Changing a nanobody's side chains against a tail assembly chaperone

A surface that mixes oily and charged side chains poses two problems for a binder: it must cover the hydrophobic patches closely, and it must give partners to the polar groups that it takes away from water. The tail assembly chaperone from Lactobacillaceae presented such a site, a largely helical surface where leucines, isoleucines and phenylalanines lay among glutamates, lysines and asparagines. All structures and outcomes described here were computed, and none was tested by experiment.

The target sequence, possibly one domain of the protein: MLKLDLRNKDGKVEHFQETFVPALKLIEGLKLTPENFPDLDESDWMEKNAEFMASCFEDKSVTKQRILDGVAAWDFNKVFNTFNQQLFGIDPKKVAASESAEKKH

The starting nanobody: QVQLVESGGGLVQAGGSLRLSCVVSGSISSVDVMGWYRQAPGKQRELVAAITSVGVTYYVDSVKGRFTISKDNAKKTVYLQMNSLKPEDTADYFCNLRKFGSYRDQVWGQGTQVTVSS

Modelled complex:
């Protein structure tokens, strides 16, 4: 399940989710690397990542521009990292608990 | 922290096979994506194959049908089976781990050389 929380023009947070993601999107996500796109700078990557996230939703109101407008600048990398964890079948809550347990040992 | 150690490289004749291994020391989580990259002299490092936590695989077109990525979670090991090797496969091969699937949090091994003679 993919989730995005996007602030709208009125300052209200809207919640979006996607329950079906084609395997093609996992493949596309694996190809989004600096090695495949060596000429992209940080702003290029921000746009490319927003475009990729939008492409994973059947809800057409979730667009690249909607994401770029609706995510605070200081949260964008965190939002993208959480999205990647969801896309690759990753539960952030299980990951956080697992990493804490391993560090104790 | 996490460390990756590759092995299995060497000199092989064209048409031959090699199996690369990457042993992970330290903590692996179910959120990690692992892969193999290669770098030939004078070229940029390129992604060769990747495997996600749910078992989805990717291969660059030039190795499809010849290379197979796999993992053994019990041994904390990722493999690259390389069959029908060609001289153009000659490169340093690097194991890679993406923490949380993110290209921004990567760990690299030191590499293992594969040389394919004609």
């Amino acid at each position: 399940m993919l989730k995005l929380d996007l602030r709208n023009k009125d300052g209200k947070v809207e919640h979006f989710q996607e329950t079906f993601v084609p395997a093609l999107k996992l493949i596309e996500g694996l190809k989004l690397t600096p090695e495949n796109f060596p000429d992209l700078d940080e702003s290029d990557w921000m746009e490319k990542n927003a475009e990729f996230m939008a492409s994973c939703f059947e809800d057409k109101s979730v667009t690249k521009q909607r994401i770029l407008d609706g995510v605070a600048a200081w949260d964008f990398n965190k939002v993208f990292n959480t999205f990647n964890q969801q896309l690759f079948g990753i539960d952030p809550k299980k990951v956080a608990a697992s990493e804490s347990a391993e560090k104790k040992h | 922290q996490v460390q990756l150690v590759e092995s299995g490289g060497g000199l092989v004749q064209a048409g031959g096979s090699l199996r690369l291994s990457c042993v992970v020391s330290g903590s692996i989580s179910s959120v990690d994506v692992m892969g193999w990259y290669r770098q030939a002299p004078g070229k940029q490092r390129e992604l060769v194959a990747a495997i996600t936590s749910v078992g989805v695989t990717y291969y660059v077109d030039s190795v499809k049908g010849r290379f197979t990525i796999s993992k053994d979670n019990a041994k904390k090991t990722v493999y690259l089976q390389m069959n029908s090797l060609k001289p153009e496969d000659t490169a340093d091969y690097f194991c890679n781990l993406r923490k949380f699937g993110s290209y921004r949090d990567q760990v690299w091994g030191q590499g293992t050389q594969v040389t394919v003679s004609s």

In the starting model, the binder's Val33, Ala50, Thr52 and Arg98 gathered around target Leu30. From CDR3, the third binding loop, Tyr103 lay against target Pro34, Trp45 and Phe80, while Arg104 formed a salt bridge with target Glu42. Framework residues of the binder rested on target Glu35. Each round altered the best design so far, called the working design, and was judged against it.

Round 1 made the change Q106H in CDR3, where the glutamine had only grazed target Glu35. The modelled interface deteriorated, and the starting design stayed in place. The variant had no reliable pose, so its contacts could not be read. A rigid ring may have suited this polar spot less well than a flexible chain.

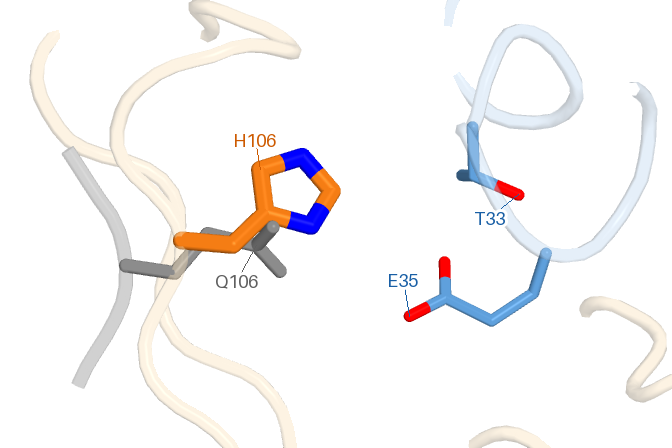
Q106H near target Thr33 and Glu35, with the old side chain in gray, the new one in orange and target residues in blue. Here and below, any dashes link polar atoms that lie close in one sampled model; the text follows the consensus of the predictions, so the two can differ.

Round 2 tried V54E in CDR2, replacing a valine in faint contact with target Phe88 and Gly89. The calculation favored it, and Glu54 entered the working design. The glutamate itself only brushed target Gly89, but the binder shifted, and its Tyr37 and Gln44 gained hydrogen bonds to the target backbone at Leu30 and Asn36, respectively. Some packing was lost, but the new seating probably more than repaid it.

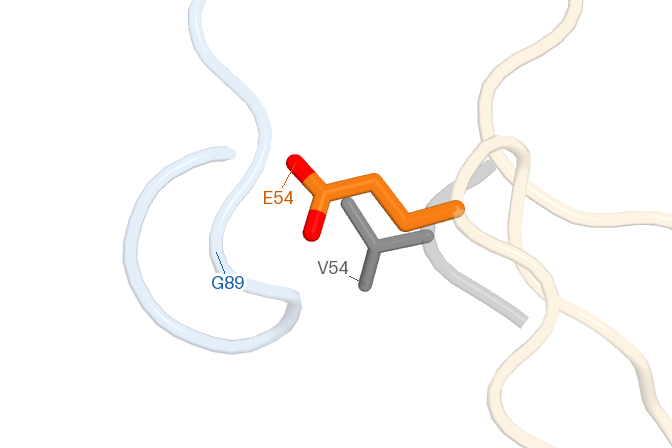
V54E beside target Gly89, with the old binder laid onto the new pose.

In round 3, R98Q replaced a CDR3 arginine that lay against target Leu30 and hydrogen-bonded to its backbone. This was predicted to diminish binding, so Arg98 was kept. No dependable pose emerged. Glutamine is shorter and has fewer hydrogen-bond donors, and plausibly could not both cover the leucine and reach the backbone.

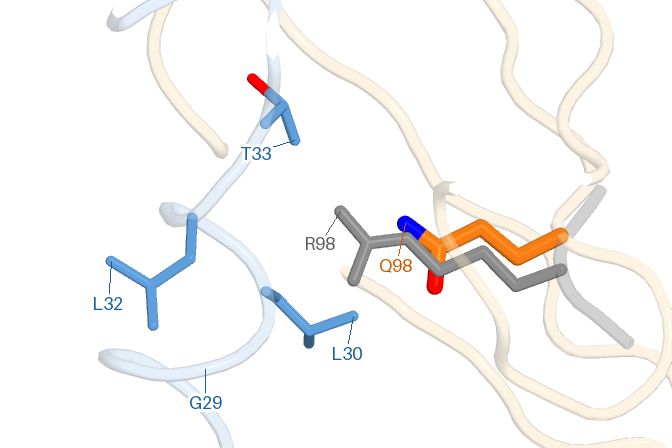
R98Q with target Gly29, Leu30, Leu32 and Thr33.

Round 4 introduced G101R at a CDR3 glycine that lightly touched target Asn84 and Phe88. The predicted loss was large, and the change was dropped. The variant could not be placed with confidence. A long, charged side chain may have crowded the target helix, or the loop may have needed glycine's backbone freedom.

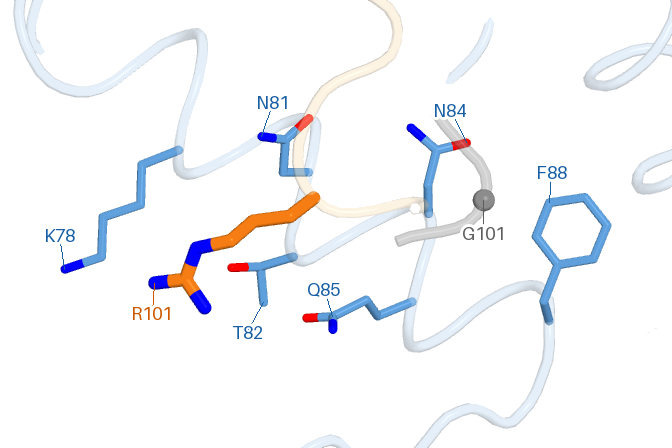
G101R laid onto the earlier design's pose, near target Asn81, Asn84, Gln85 and Phe88.

Round 5 tested Q106E, at a glutamine that by then hydrogen-bonded to target Glu35. The modelled interface improved, and Glu106 was carried forward. It bonded to target Thr33 instead, a sensible partner since a hydroxyl can donate to a carboxylate. Binder Trp108 lost its hydrogen bond to target Glu35, but binder Val31 settled against target Ile90 and Lys94, and binder Phe100 against target Val95. The gain may have owed as much to this distant packing as to the new bond.

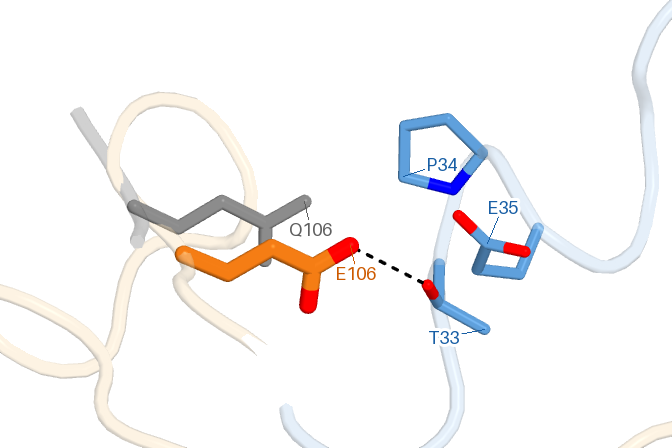
Q106E with target Thr33, Pro34 and Glu35.

Round 6 combined S29R/S30Q/A50F. In CDR1, Ser29 had grazed target Ser98 and Ser30 had rested on target Lys94, while in CDR2, Ala50 had just reached target Leu30. The calculation strongly disfavored the set, and it was discarded. In a shifted pose, Arg29 formed a salt bridge with target Glu102, Gln30 made only faint contacts, and Phe50 covered target Leu26, Leu30 and Phe88. Binder Val31, however, came away from target Ile90, Lys94 and Val95. Attractive new contacts may thus have displaced better ones, though no single change could be blamed.

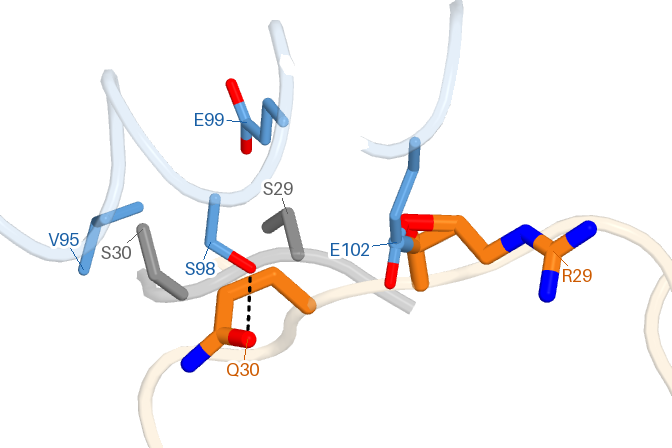
S29R and S30Q near target Val95, Ser98 and Glu102, with the old binder laid onto the new pose.

In round 7, K99S removed a CDR3 lysine that formed a salt bridge with target Glu102. The result was a predicted loss, and the lysine stayed. Serine made no lasting contact with the target, and binder Arg98 lost a hydrogen bond to the backbone of target Leu32. A short, neutral side chain presumably could not replace the charge pair.

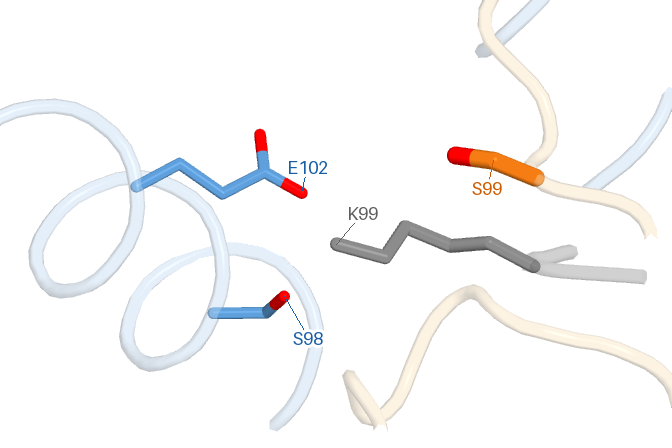
K99S with target Ser98 and Glu102.

Round 8 tried K99V on the same partner of target Glu102. The modelled interface deteriorated sharply, and Lys99 was again retained. There was no trustworthy pose to inspect. Both replacements removed the positive charge, and valine's branching close to the backbone may also have strained the loop.

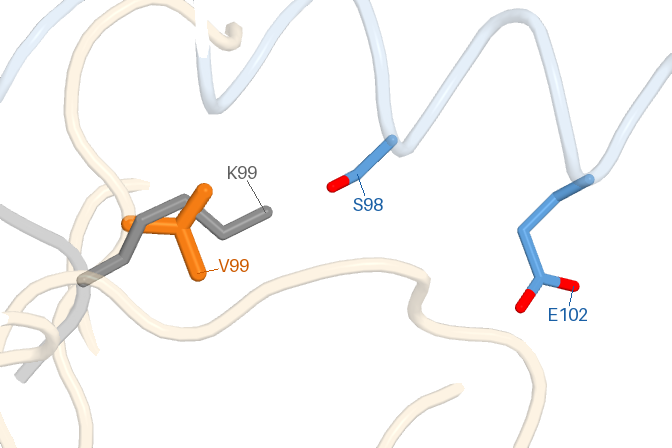
K99V near target Ser98 and Glu102.

Round 9 made E54Q/G101E/R104F. Binder Glu54 by now formed a salt bridge with target Lys94, Gly101 skimmed target Leu30, Asn84 and Phe88, and Arg104 paired with target Glu42 while leaning on target Phe80. The combination was predicted to diminish binding and was set aside. The pose moved, leaving Gln54 with glancing contacts and Phe104 with no steady ones, although the backbone of Glu101 bonded to target Asn81. Losing both salt bridges was a likely cost, but the changes could not be separated.

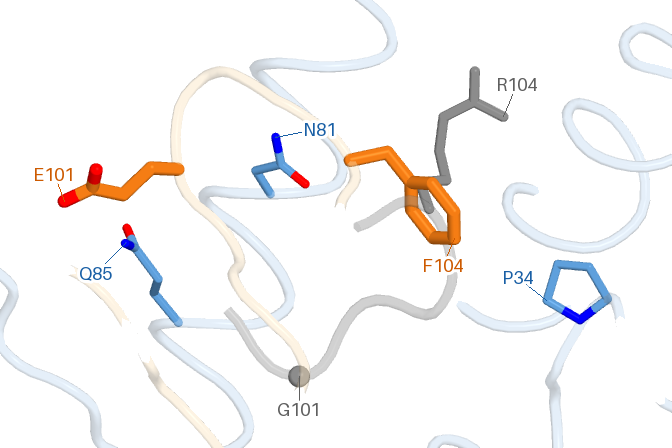
G101E and R104F near target Pro34, Asn81 and Gln85, with the old binder laid onto the new pose.

Round 10 brought Y58I to CDR2, where the tyrosine lay against target Leu26. This was predicted to boost binding, and Ile58 joined the working design. The isoleucine nestled against target Leu26, Ile27 and Leu30, and binder Ser102 gained a hydrogen bond to target Asn81. A compact, branched hydrocarbon probably fitted this aliphatic patch better than a flat ring with a polar tip.

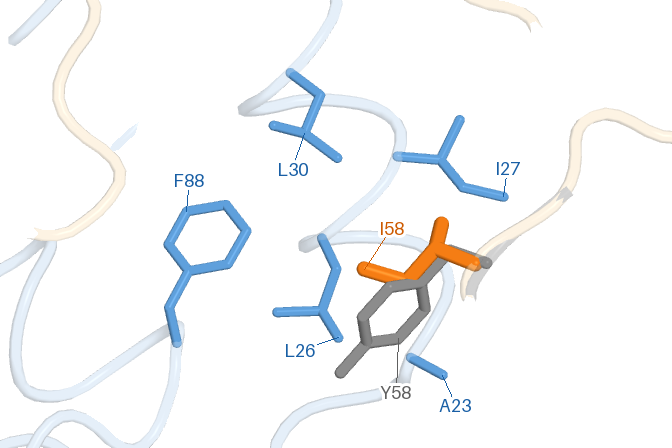
Y58I with target Leu26, Ile27, Leu30 and Phe88.

In round 11, S53N altered a CDR2 serine with no persistent target contact. The calculation disfavored it, and Ser53 remained. Asparagine found no partner either, but the binder shifted, breaking the salt bridge from its Glu54 to target Lys94 and losing contacts from its Val31 and Phe100 to target Ile90 and Val95. The effect was probably indirect, through the way the loop sat.

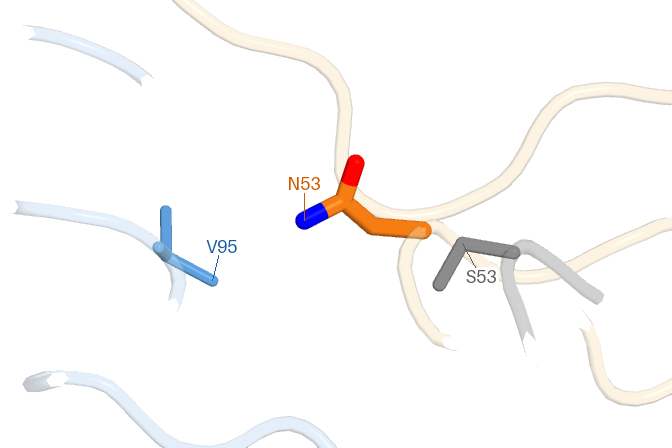
S53N shown with target Val95.

Round 12 tested the reversal E106Q, at the glutamate bonded to target Thr33. Predicted binding was essentially unchanged, and the working design kept Glu106. Binder Gln106 and Trp108 bonded to target Glu35 again, while binder Arg45 lost its salt bridge to that residue. The two polar networks seemed about equivalent here, suggesting that glutamate's earlier advantage depended on the rest of the design.

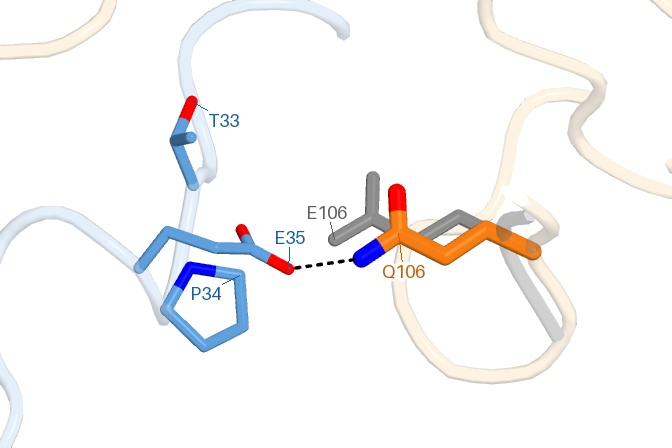
E106Q with target Thr33, Pro34 and Glu35.

Round 13 applied G101P to the glycine that lay lightly against target Asn84, Phe88 and Ile90. The modelled interface deteriorated, so the glycine stayed. Proline held no steady contact, and the hydrogen bond from binder Ser102 to target Asn81 disappeared. As with arginine, the loop may have been unable to keep a shape that glycine allowed.

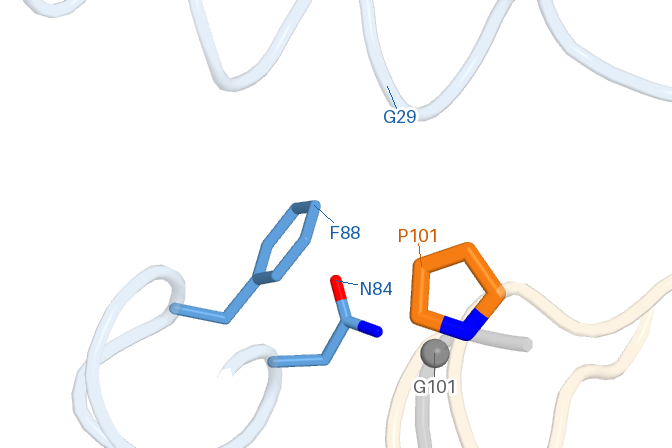
G101P near target Gly29, Asn84 and Phe88, with the old binder laid onto the new pose.

In round 14, S102G removed a CDR3 side chain that bonded to target Asn81 and rested on target Asn84. The calculation rated it about level, and it was not adopted. Glycine scarcely reached target Asn84, but binder Phe100 gained packing with target Asn81, and binder Ile58 with target Phe88. Either the serine's bond was worth little or these adjustments made up for it.

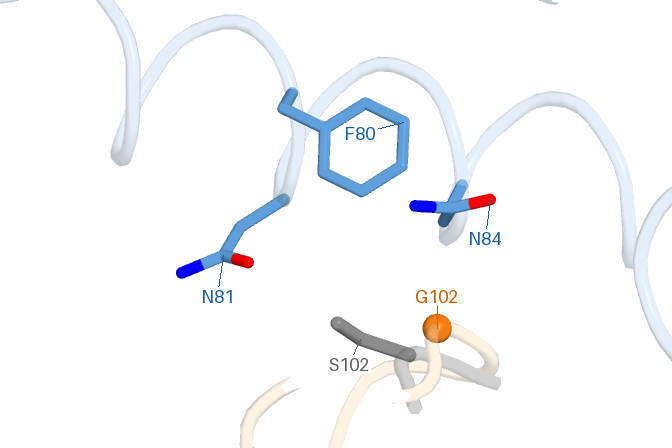
S102G with target Phe80, Asn81 and Asn84.

Round 15 tried T52Y at a CDR2 threonine on the fringe of target Phe88. A predicted loss followed, and Thr52 was kept. Tyrosine did cover target Leu26 and Phe88, but binder Ile58 lost contact with target Leu30, and binder Arg45 lost its salt bridge to target Glu35. The large ring may have competed with the isoleucine for the same patch.

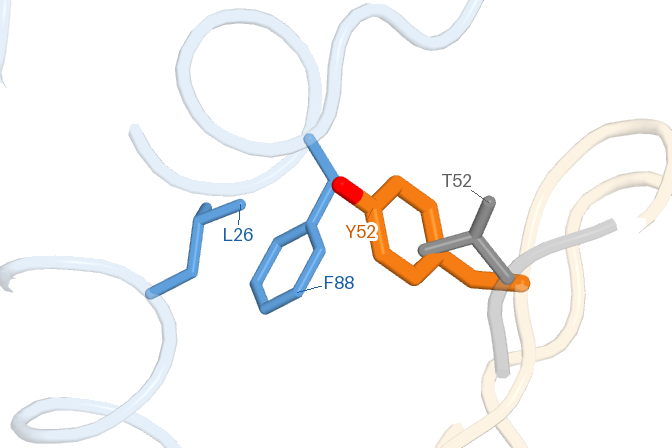
T52Y with target Leu26 and Phe88.

Round 16 made F100M in CDR3, where the ring lay on target Gln85 and Val95. The change was predicted to diminish binding and was left out. Methionine turned to target Phe88 and Ile90, with its backbone bonding to target Gln85, while binder Ser102 and Tyr103 lost some contacts. The rigid ring may have braced the loop better than a flexible chain.

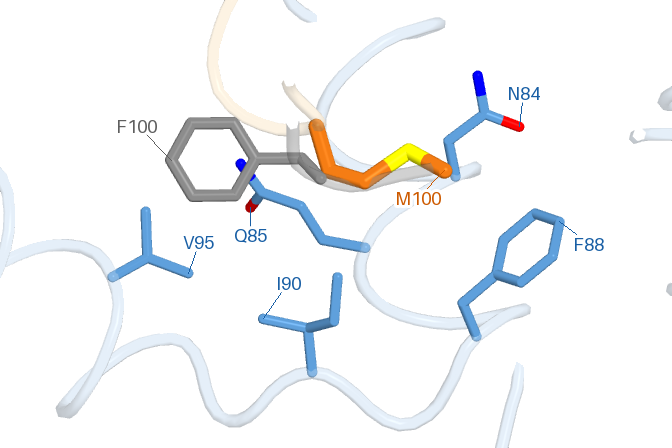
F100M with target Gln85, Phe88, Ile90 and Val95.

Round 17 combined E54N/Y103D/R104M. Binder Glu54 and Arg104 had formed salt bridges with target Lys94 and Glu42, and Tyr103 had sat among target Leu32, Pro34, Trp45 and Phe80, hydrogen-bonding to target Asn49. The predicted loss was large, and none of the changes was kept. No credible pose was found. Removing both charge pairs while bringing a carboxylate to a mostly hydrophobic pocket could account for this, though each change's share was unknown.

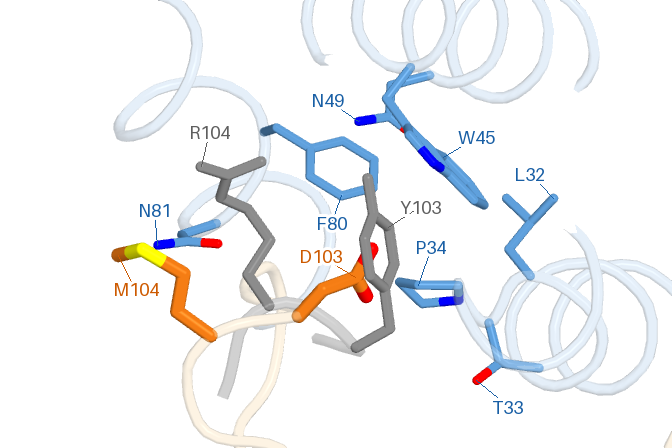
Y103D and R104M laid onto the earlier design's pose, near target Pro34, Trp45, Asn49 and Phe80.

Round 18 tested I28P/S29F/Y103G. Ile28 and Ser29 in CDR1 had no stable target contacts, whereas Tyr103 occupied the same pocket by target Trp45 and Phe80. The modelled interface improved, and all three changes entered the working design. Pro28 and Phe29 made no steady contacts, and Gly103 only brushed target Leu32 and Pro34. Target Asn81 traded its bond with binder Ser102 for packing with binder Phe100, and binder Glu54 came near the like charge of target Asp91. These contacts did not explain the gain, and no one change could be credited.

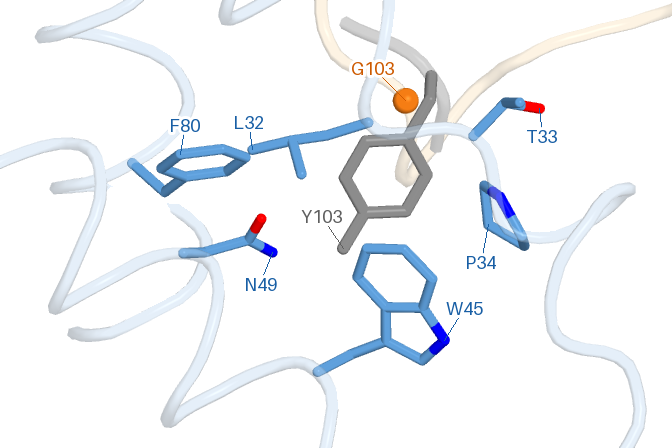
Y103G with target Leu32, Pro34, Trp45, Asn49 and Phe80.

In round 19, G101M replaced the glycine that still grazed target Asn84 and Phe88. It was disfavored by the calculation and was not kept. Methionine reached target Ser98 and Glu99, and its backbone bonded to target Asn81. However, binder Arg98 lost its bond to the backbone of target Gly29, and binder Phe100 exchanged its packing partners. Once more, a side chain here appeared to disturb the loop.

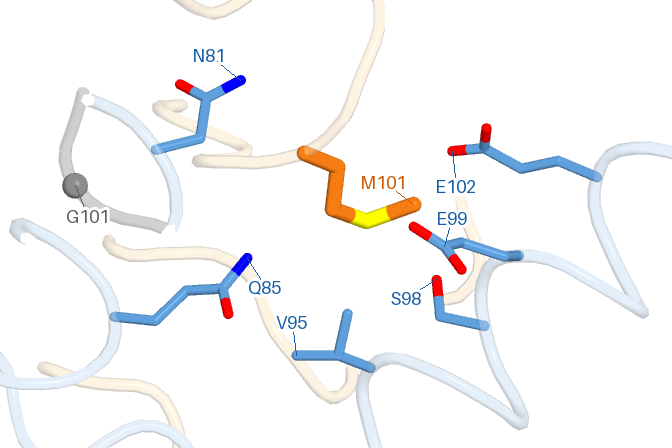
G101M near target Asn81, Ser98 and Glu99, with the old binder laid onto the new pose.

The best design overall was the one from round 18, carrying I28P/S29F/V54E/Y58I/Y103G/Q106E. The calculation strongly favored it over the start and modelled its interface with confidence.

Its sequence: QVQLVESGGGLVQAGGSLRLSCVVSGSPFSVDVMGWYRQAPGKQRELVAAITSEGVTIYVDSVKGRFTISKDNAKKTVYLQMNSLKPEDTADYFCNLRKFGSGRDEVWGQGTQVTVSS

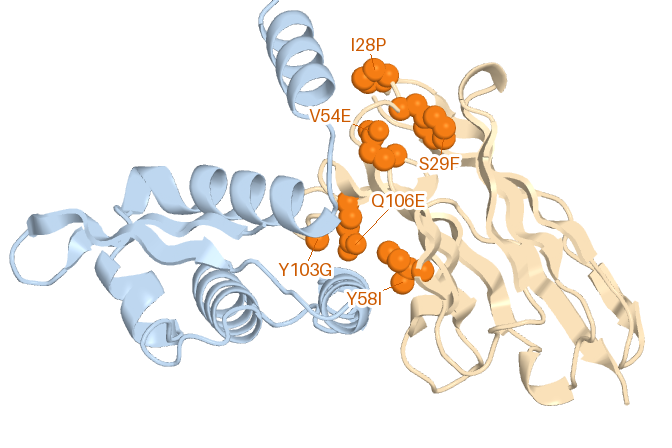
The whole final complex, with the target in pale blue, the binder in pale orange and side chains that differ from the start as orange spheres.

Against this target, the predictions favored compact hydrophobic packing flanked by matched charges. They preferred a branched aliphatic residue at binder position 58, over target Leu26, Ile27 and Leu30, and an aromatic ring at position 100, against target Gln85 and Val95. Binder Val31 covered target Ile90 and the helix beyond it, and Arg98 supplied a long hydrogen-bond donor for the target backbone at Gly29, Leu30 and Leu32. The favored charge pairs joined binder Lys99 to target Glu102 and, on less direct evidence, binder Glu54, Arg104 and Arg45 to target Lys94, Glu42 and Glu35, respectively. Binder position 106 suited glutamate or glutamine, while the side chains of Ser102 and, alongside the CDR1 changes, Tyr103 appeared dispensable.

The predictions argued against replacing binder Gly101, enlarging Thr52 or Ser53, or removing the positive side chains at positions 98 and 99. They also tended to disfavor bulky additions that won contacts of their own while unseating those already in place.